# Shaping a minibinder against a Pseudomonas nucleotidyltransferase

The starting design is a three-helix minibinder of 68 residues that rests its first and third helices against a Pseudomonas nucleotidyltransferase.

Target: MELAEFKDFLKSKPYSAVAEELIHKSSIHAFDSQKAYEDYKAPIKADHPHAHLVSIVGSANWKFSLNPDKNFRVFHEGSDIDIAIICADSYLKTWEELRRFHRDKYYSLGHSAQAALRRNGENVYSGFATPKWVPALTSELKRDHLKLTDKYSNKAVSYKQVNMMYFRNVAETIDYYVRSIRLANK

Starting design: SNKFDKFLDEFYDFLDKIEKKYGGNREIFLSLFFSELSRLRKKYGISYSRVRNLLSSFFSDLFFIFFS

This is the structural model for those sequences.
Amino acid sequence: MELAEFKDFLKSKPYSAVAEELIHKSSIHAFDSQKAYEDYKAPIKADHPHAHLVSIVGSANWKFSLNPDKNFRVFHEGSDIDIAIICADSYLKTWEELRRFHRDKYYSLGHSAQAALRRNGENVYSGFATPKWVPALTSELKRDHLKLTDKYSNKAVSYKQVNMMYFRNVAETIDYYVRSIRLANK
Amino acid sequence: SNKFDKFLDEFYDFLDKIEKKYGGNREIFLSLFFSELSRLRKKYGISYSRVRNLLSSFFSDLFFIFFS
């Protein structure tokens, strides 16, 4: 798919319908076959048995970045593998850890760290979270998360860096990508 | 668990100890942090690229915390 076709697709129907199609794609740019993609997802699904969806998102899926700062940059050797996981358990566990850290530490932090925590809170309010943002070195949640991202950074993805995002449910996931599409279409 | 998991567990155990002792001294803490990271990478045979990925995933929030 060429960039012009991708841009036309982003405007072809309501943004929620575009977002839903993007996150459910089973033929994705980073993988040569649907079987290879499903084989890659299998251990991720096994690690997240309550997940409603495990999907590679971003340029690894649809070739072009929706981040407006990247101006539709093409998936390349230095690109990350972004994984969206719709799993209320993991989202809530991550939120609870972030809230605990905020409650325990917020007022002892400098201005920059407080701003980072507020930004993380806004993202959690918007329906997604990642243990990557837990700012405590000794957090078991953060340590387990780092083990998983290393496990998923394997031969199937040429050992690219893996990022994981936990979404509360399908509706929040769609809403996040509607905002991304809106920004990319400006 | 695999060698990365053992590496990470030992690194976290070390971080817990130095946070208690040197958490108030950013320069000493970061010096010990990177020194031990390098030692444990060699001990467990962890490639530079896996450590880079770890740092990229690990540091965005932690750097803000220590820089506060």

Binder helix 1 runs along the target helix bearing R143, K147 and D150. Residues from all three binder helices gather around the target's loop residue L137, and helix 3 also reaches target L146 and Q161.

All structures and changes in binding described here come from computation, not experiment. Each variant is built on the best design so far, called the reference, and compared with it. Mutations always refer to the binder.

## D5→H/F29→N

What happens when D5, which lies against target K147, becomes histidine, and F29, which covers target L137, becomes asparagine? Predicted affinity decreases sharply, and both mutations are dropped. No reliable pose emerges. Losing nonpolar cover for L137 is a plausible cause, though the histidine may contribute.

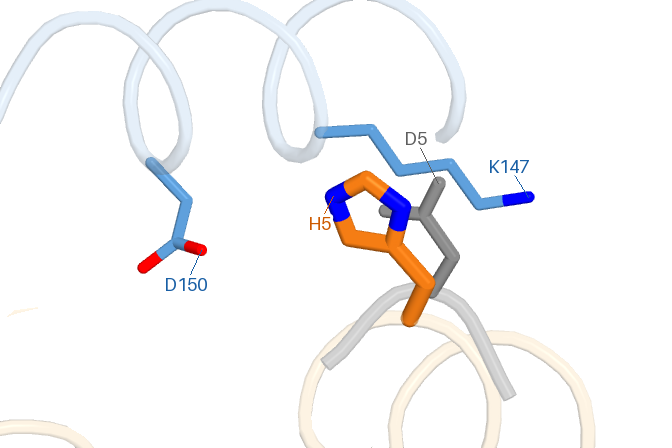
D5→H near target K147 and D150, with the old side chain gray, the new one orange and target residues blue. The close-ups each come from a single predicted structure, whose polar contacts are dashed; only those that persist from model to model count as bonds in the text.

## Y12→K

Can lysine replace Y12, whose ring meets target L137, T138 and R143? The mutation is predicted to impair binding severely and is discarded. The binder's placement becomes uncertain, probably because a broad ring gives way to a positive charge beside R143.

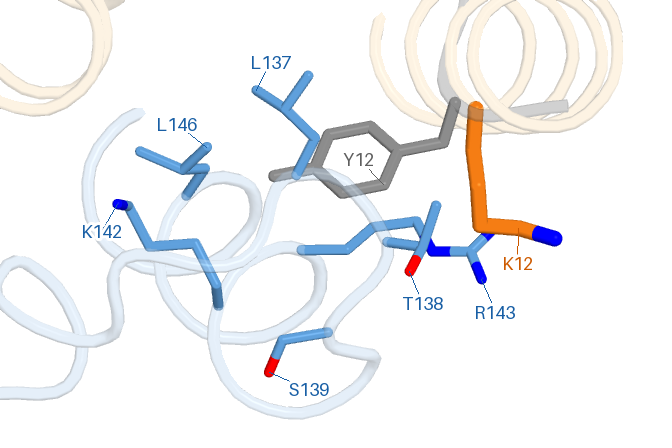
Y12→K, overlaid on the earlier pose, with target L137, T138 and R143.

## D5→E/Y12→F

What about lengthening D5 beside target K147 while removing the hydroxyl from Y12 beside target L137, T138 and R143? This variant is expected to be a weaker binder, so the reference stays. It has no dependable pose. The hydroxyl may matter, but its loss cannot be separated from the glutamate's effect.

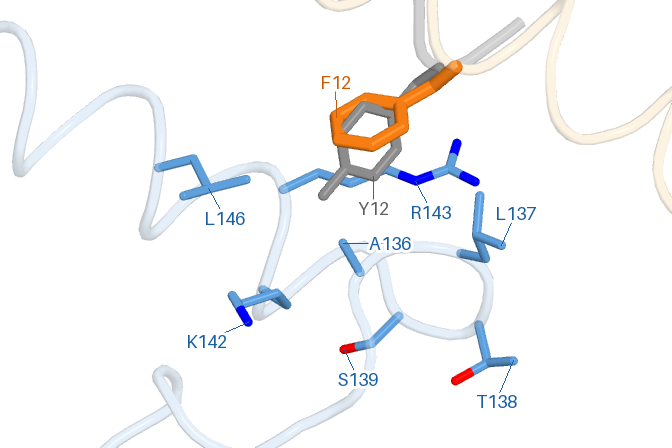
Y12→F among target L137, T138 and R143.

## F4→I/D9→N/L54→E

F4 touches target K147 and D150, D9 forms salt bridges with target R143 and K147, and L54 meets target L146. How does replacing them together fare? It is predicted to destabilize the complex greatly and is rejected. Without a trustworthy pose, the likely costs are lost charge pairing and an acid pressed against leucine.

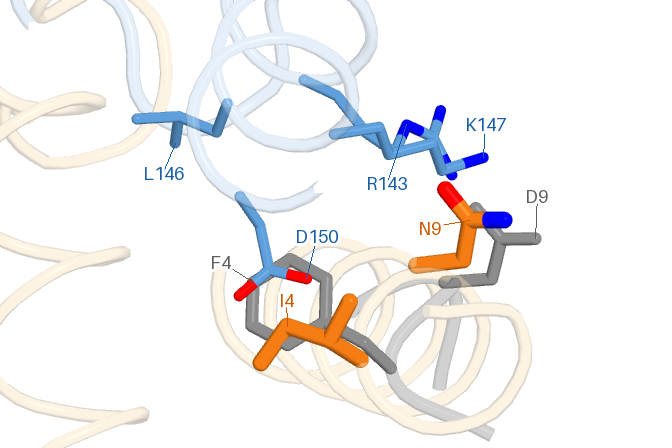
F4→I/D9→N, overlaid on the earlier pose, near target R143, K147 and D150.

## D16→S/S56→R

D16 rests on target T138, while S56 only grazes target Q161. What follows from shortening one and lengthening the other? Predicted affinity increases, and this becomes the reference. R56 lies along Q161, hydrogen-bonds to it and forms a salt bridge with target D80, while S16 nearly leaves T138. Arginine's reach may explain the gain, although neither mutation is tested alone.

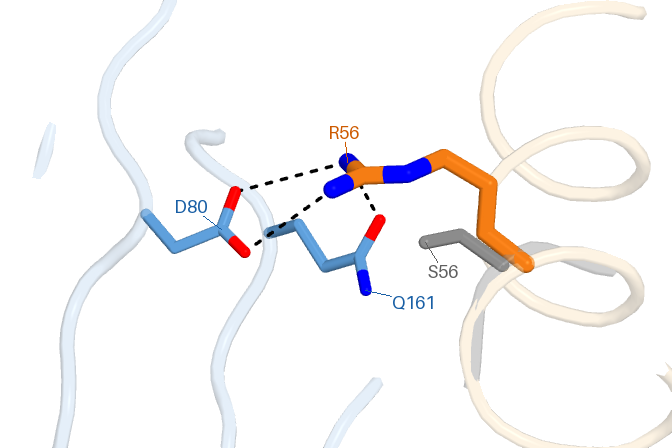
S56→R with target D80 and Q161.

## F4→M/L8→Y/R56→Y

F4 now contacts target D150, L8 sits among target R143, L146 and K147, and R56 engages target D80 and Q161. What do methionine and two tyrosines do here? The variant is expected to bind far more weakly and is set aside. No clear pose forms. Tyrosine may crowd position 8, and at 56 it cannot make a salt bridge.

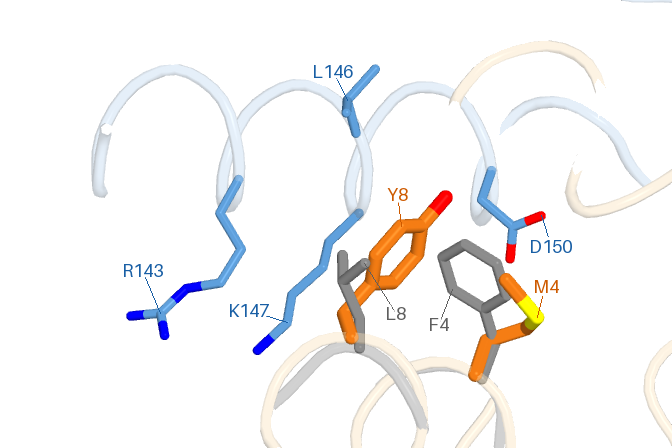
L8→Y/F4→M beside target R143, L146, K147 and D150.

## N53→Y/R56→E/L62→E

N53 and R56 both meet target Q161, R56 also pairs with target D80, and L62 covers target P135, A136 and L137. How does adding a ring and two acids change things? Predicted affinity holds roughly steady, so the reference remains.

The pose shifts. Y53 reaches target L146, T149 and Q161 and hydrogen-bonds to the V162 backbone. E56 pairs with target K132 and still bonds to Q161. E62 leaves the loop, binder Y12 loses L137, and binder L54 loses L146. Gains and losses appear to cancel.

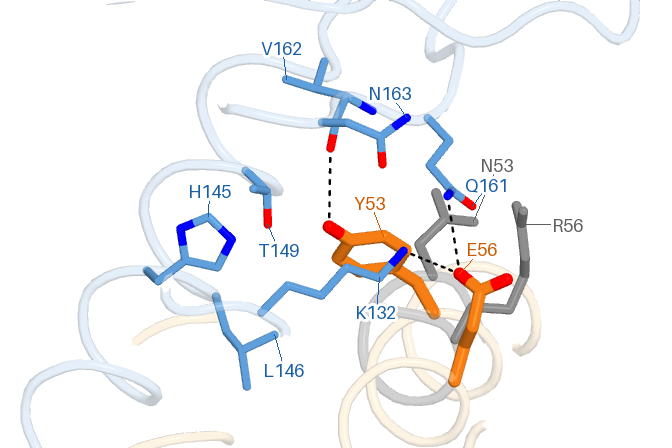
N53→Y/R56→E near target K132, L146, T149 and Q161.

## F4→W/N53→F/S57→T

What if all three grow: F4 at target D150, N53 at target Q161, and S57, which skims target K132, K142, L146 and Q161? A large loss of affinity is predicted, and none is kept. The pose is unresolved, leaving the cause unclear, though crowding by the bigger rings is possible.

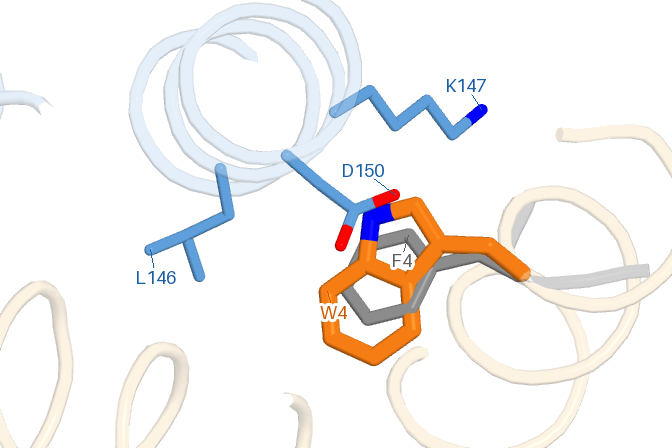
F4→W, overlaid on the earlier pose, near target L146, K147 and D150.

## D61→S

In the reference, D61 only brushes target W133. What does serine do in its place? It is predicted to improve binding and is carried forward. S61 hydrogen-bonds to the target backbone at V134 and P135 and to K142, and touches L137. Binder S57 and S60 also gain bonds to K142, while binder L15 gains contact with L137 and Y12 loses it. A small hydroxyl probably suits backbone carbonyls that would repel an aspartate.

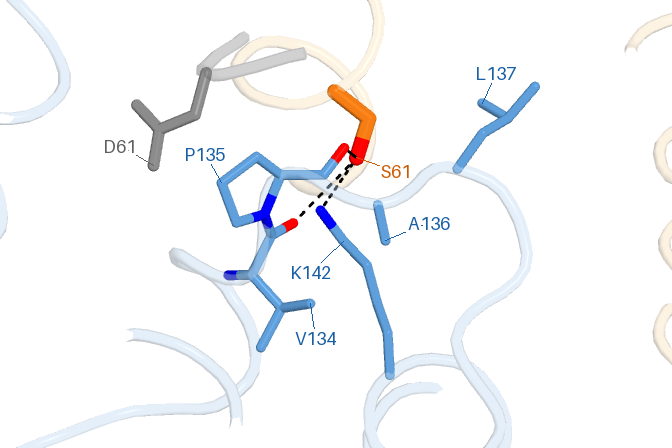
D61→S, with the old binder overlaid on the new pose, beside target V134, P135, L137 and K142.

## S1→H/D9→E/F64→W

S1 is at the edge of target D150, D9 pairs with target R143 and K147, and F64 nestles among target L109, A113, A116, L117 and P135. How do larger residues fare? The set is predicted to destabilize the complex and is dropped. H1 finds no lasting partner, and E9 keeps its salt bridge only to K147. W64 gains target N120 but loses L109 and A113. The original side chains at 9 and 64 may simply fit better.

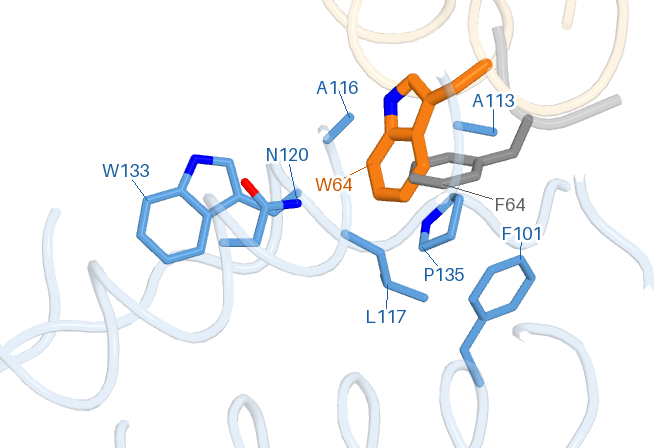
F64→W among target A113, A116, L117, N120 and P135.

## S16→K

S16 hardly reaches target T138, so what does lysine change? Predicted binding is essentially the same, and serine stays. K16 contacts T138 and pairs with target E140, but also approaches the positive target R143, and binder L8 loses target K147. Attraction and repulsion may offset each other.

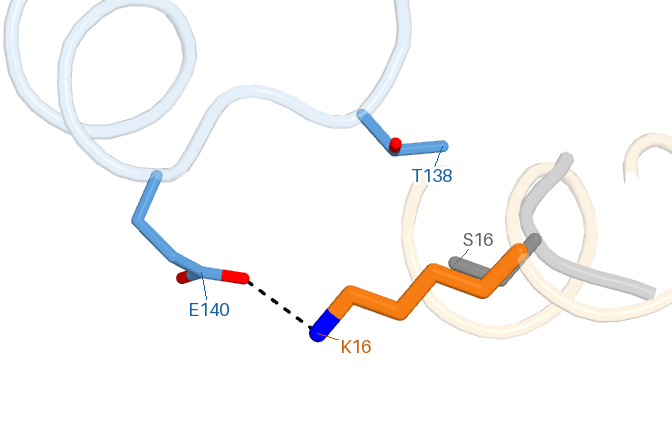
S16→K with target T138 and E140.

## D5→N/S61→N

D5 leans on target K147, and S61 bonds to target V134, P135 and K142. What happens with asparagine at both? The variant is expected to bind about equally well and is not adopted. N5 retains K147. N61 touches target P135 and L137 and bonds to the A136 backbone instead, while binder S60 loses K142. The loop seems to accept either neutral hydrogen-bond donor.

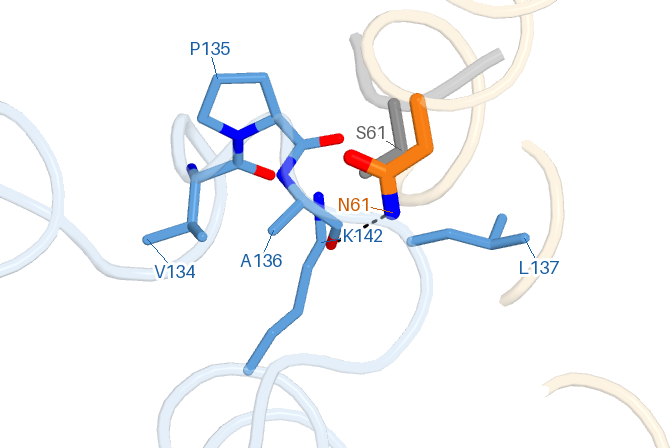
S61→N beside target P135, A136, L137 and K142.

## L55→I/S57→I/F58→L

L55 has no stable partner, S57 bonds through its backbone to target K142, and F58 contacts target L137 and L146. What comes of reshaping this stretch? The result is expected to be a stronger binder and becomes the reference.

I57 keeps the backbone bond and adds contact with target H145, L146 and T149. L58 retains its partners and adds K142, while I55 stays off the target. Fuller nonpolar packing probably outweighs the loss of contact between binder N53 and target Q161 and of the salt bridge from binder R56 to target D80.

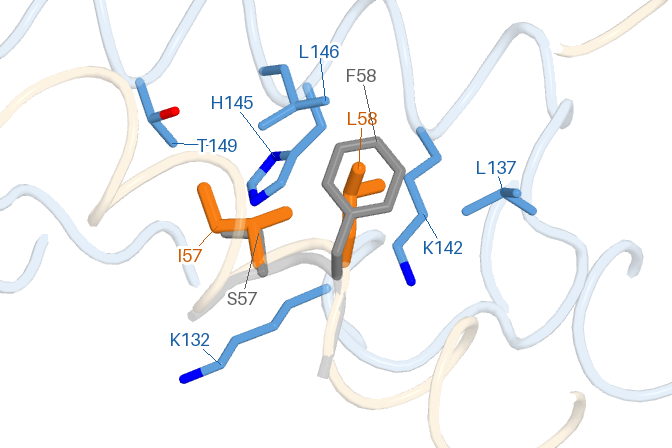
S57→I/F58→L against target L137, K142, H145, L146 and T149.

## S16→M

How does methionine compare with S16, at the fringe of target T138? Predicted affinity hardly moves, so serine is retained. M16 does contact T138, but as with lysine, touching this residue seems to add little.

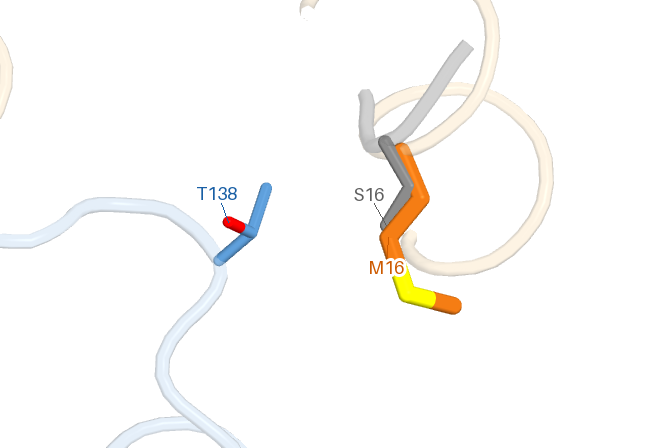
S16→M beside target T138.

## D5→N/L54→V/S68→N

D5 meets target K147, L54 meets target L146, and S68 lightly touches target L109 and G110. What is their combined replacement worth? It is predicted to stabilize the complex, and all three join the reference. N5 and V54 keep their partners, and N68 settles against L109. Binder I57 adds side-chain contact with target K142, while binder F33 loses target L137. A snugger helix 3 is possible, but these small shifts offer no clear explanation.

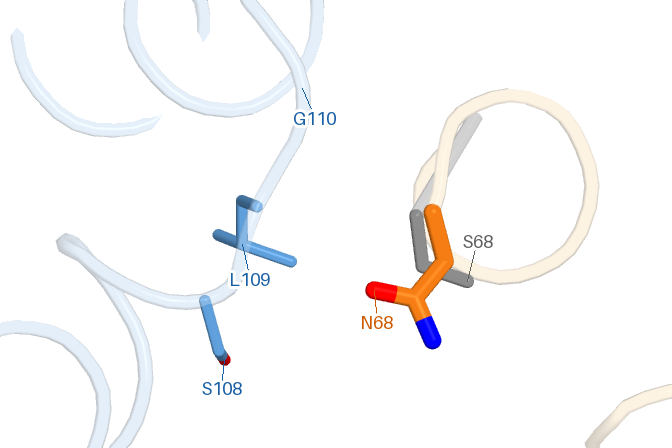
S68→N near target S108, L109 and G110.

## S16→K/E19→L/S49→Q

S16 just reaches target T138, E19 skirts target L137 and T138, and S49 makes no consistent contact. What does changing these peripheral positions do? Predicted affinity decreases steeply, and the reference stands. No credible pose is found, and the old contacts do not explain why. K16 alone was neutral earlier, which points tentatively to the other mutations or the combination.

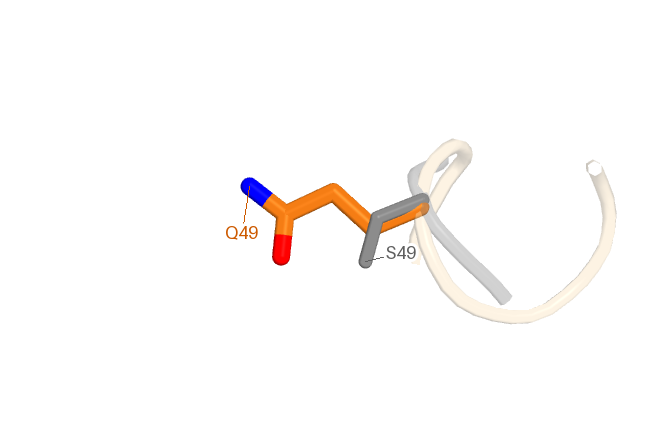
S49→Q, overlaid on the earlier pose, with no target residue near enough to draw.

## The resulting design

The best design carries D5→N/D16→S/L54→V/L55→I/S56→R/S57→I/F58→L/D61→S/S68→N. It is predicted to bind far more strongly than the start, with a confidently modelled interface.

Its sequence: SNKFNKFLDEFYDFLSKIEKKYGGNREIFLSLFFSELSRLRKKYGISYSRVRNVIRILFSSLFFIFFN

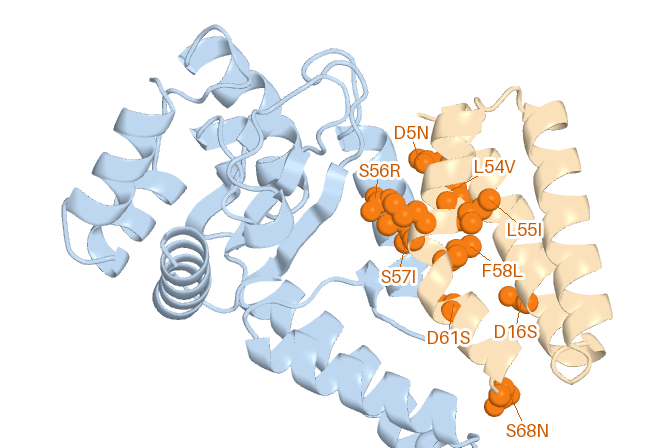
The whole final complex, with the target pale blue, the binder pale orange and side chains that differ from the start as orange spheres.

## What this target wants

The predictions favor nonpolar cover for target L137, from binder L15 and F29, and for target L146, from binder L8, V54, I57 and L58. Binder F64 fills the patch around target A113, L117 and P135. Tyrosine is favored at binder position 12, where it ultimately bonds to the target's L137 backbone.

Around this core, the modelled interface pairs binder D9 with target R143 and K147, and binder R50 with target D150. Binder R56 hydrogen-bonds to target Q161, V162 and N163. The clearest single gain comes from a small, neutral donor at binder position 61, which joins binder S60 in holding target K142.

The predictions argue against lysine at binder position 12 and aspartate at 61. Replacing binder F4, putting polar residues at 29 or 54, and enlarging 8 or 64 also look risky, though these are tested only in combinations. Extra contact from binder position 16 brings no predicted benefit.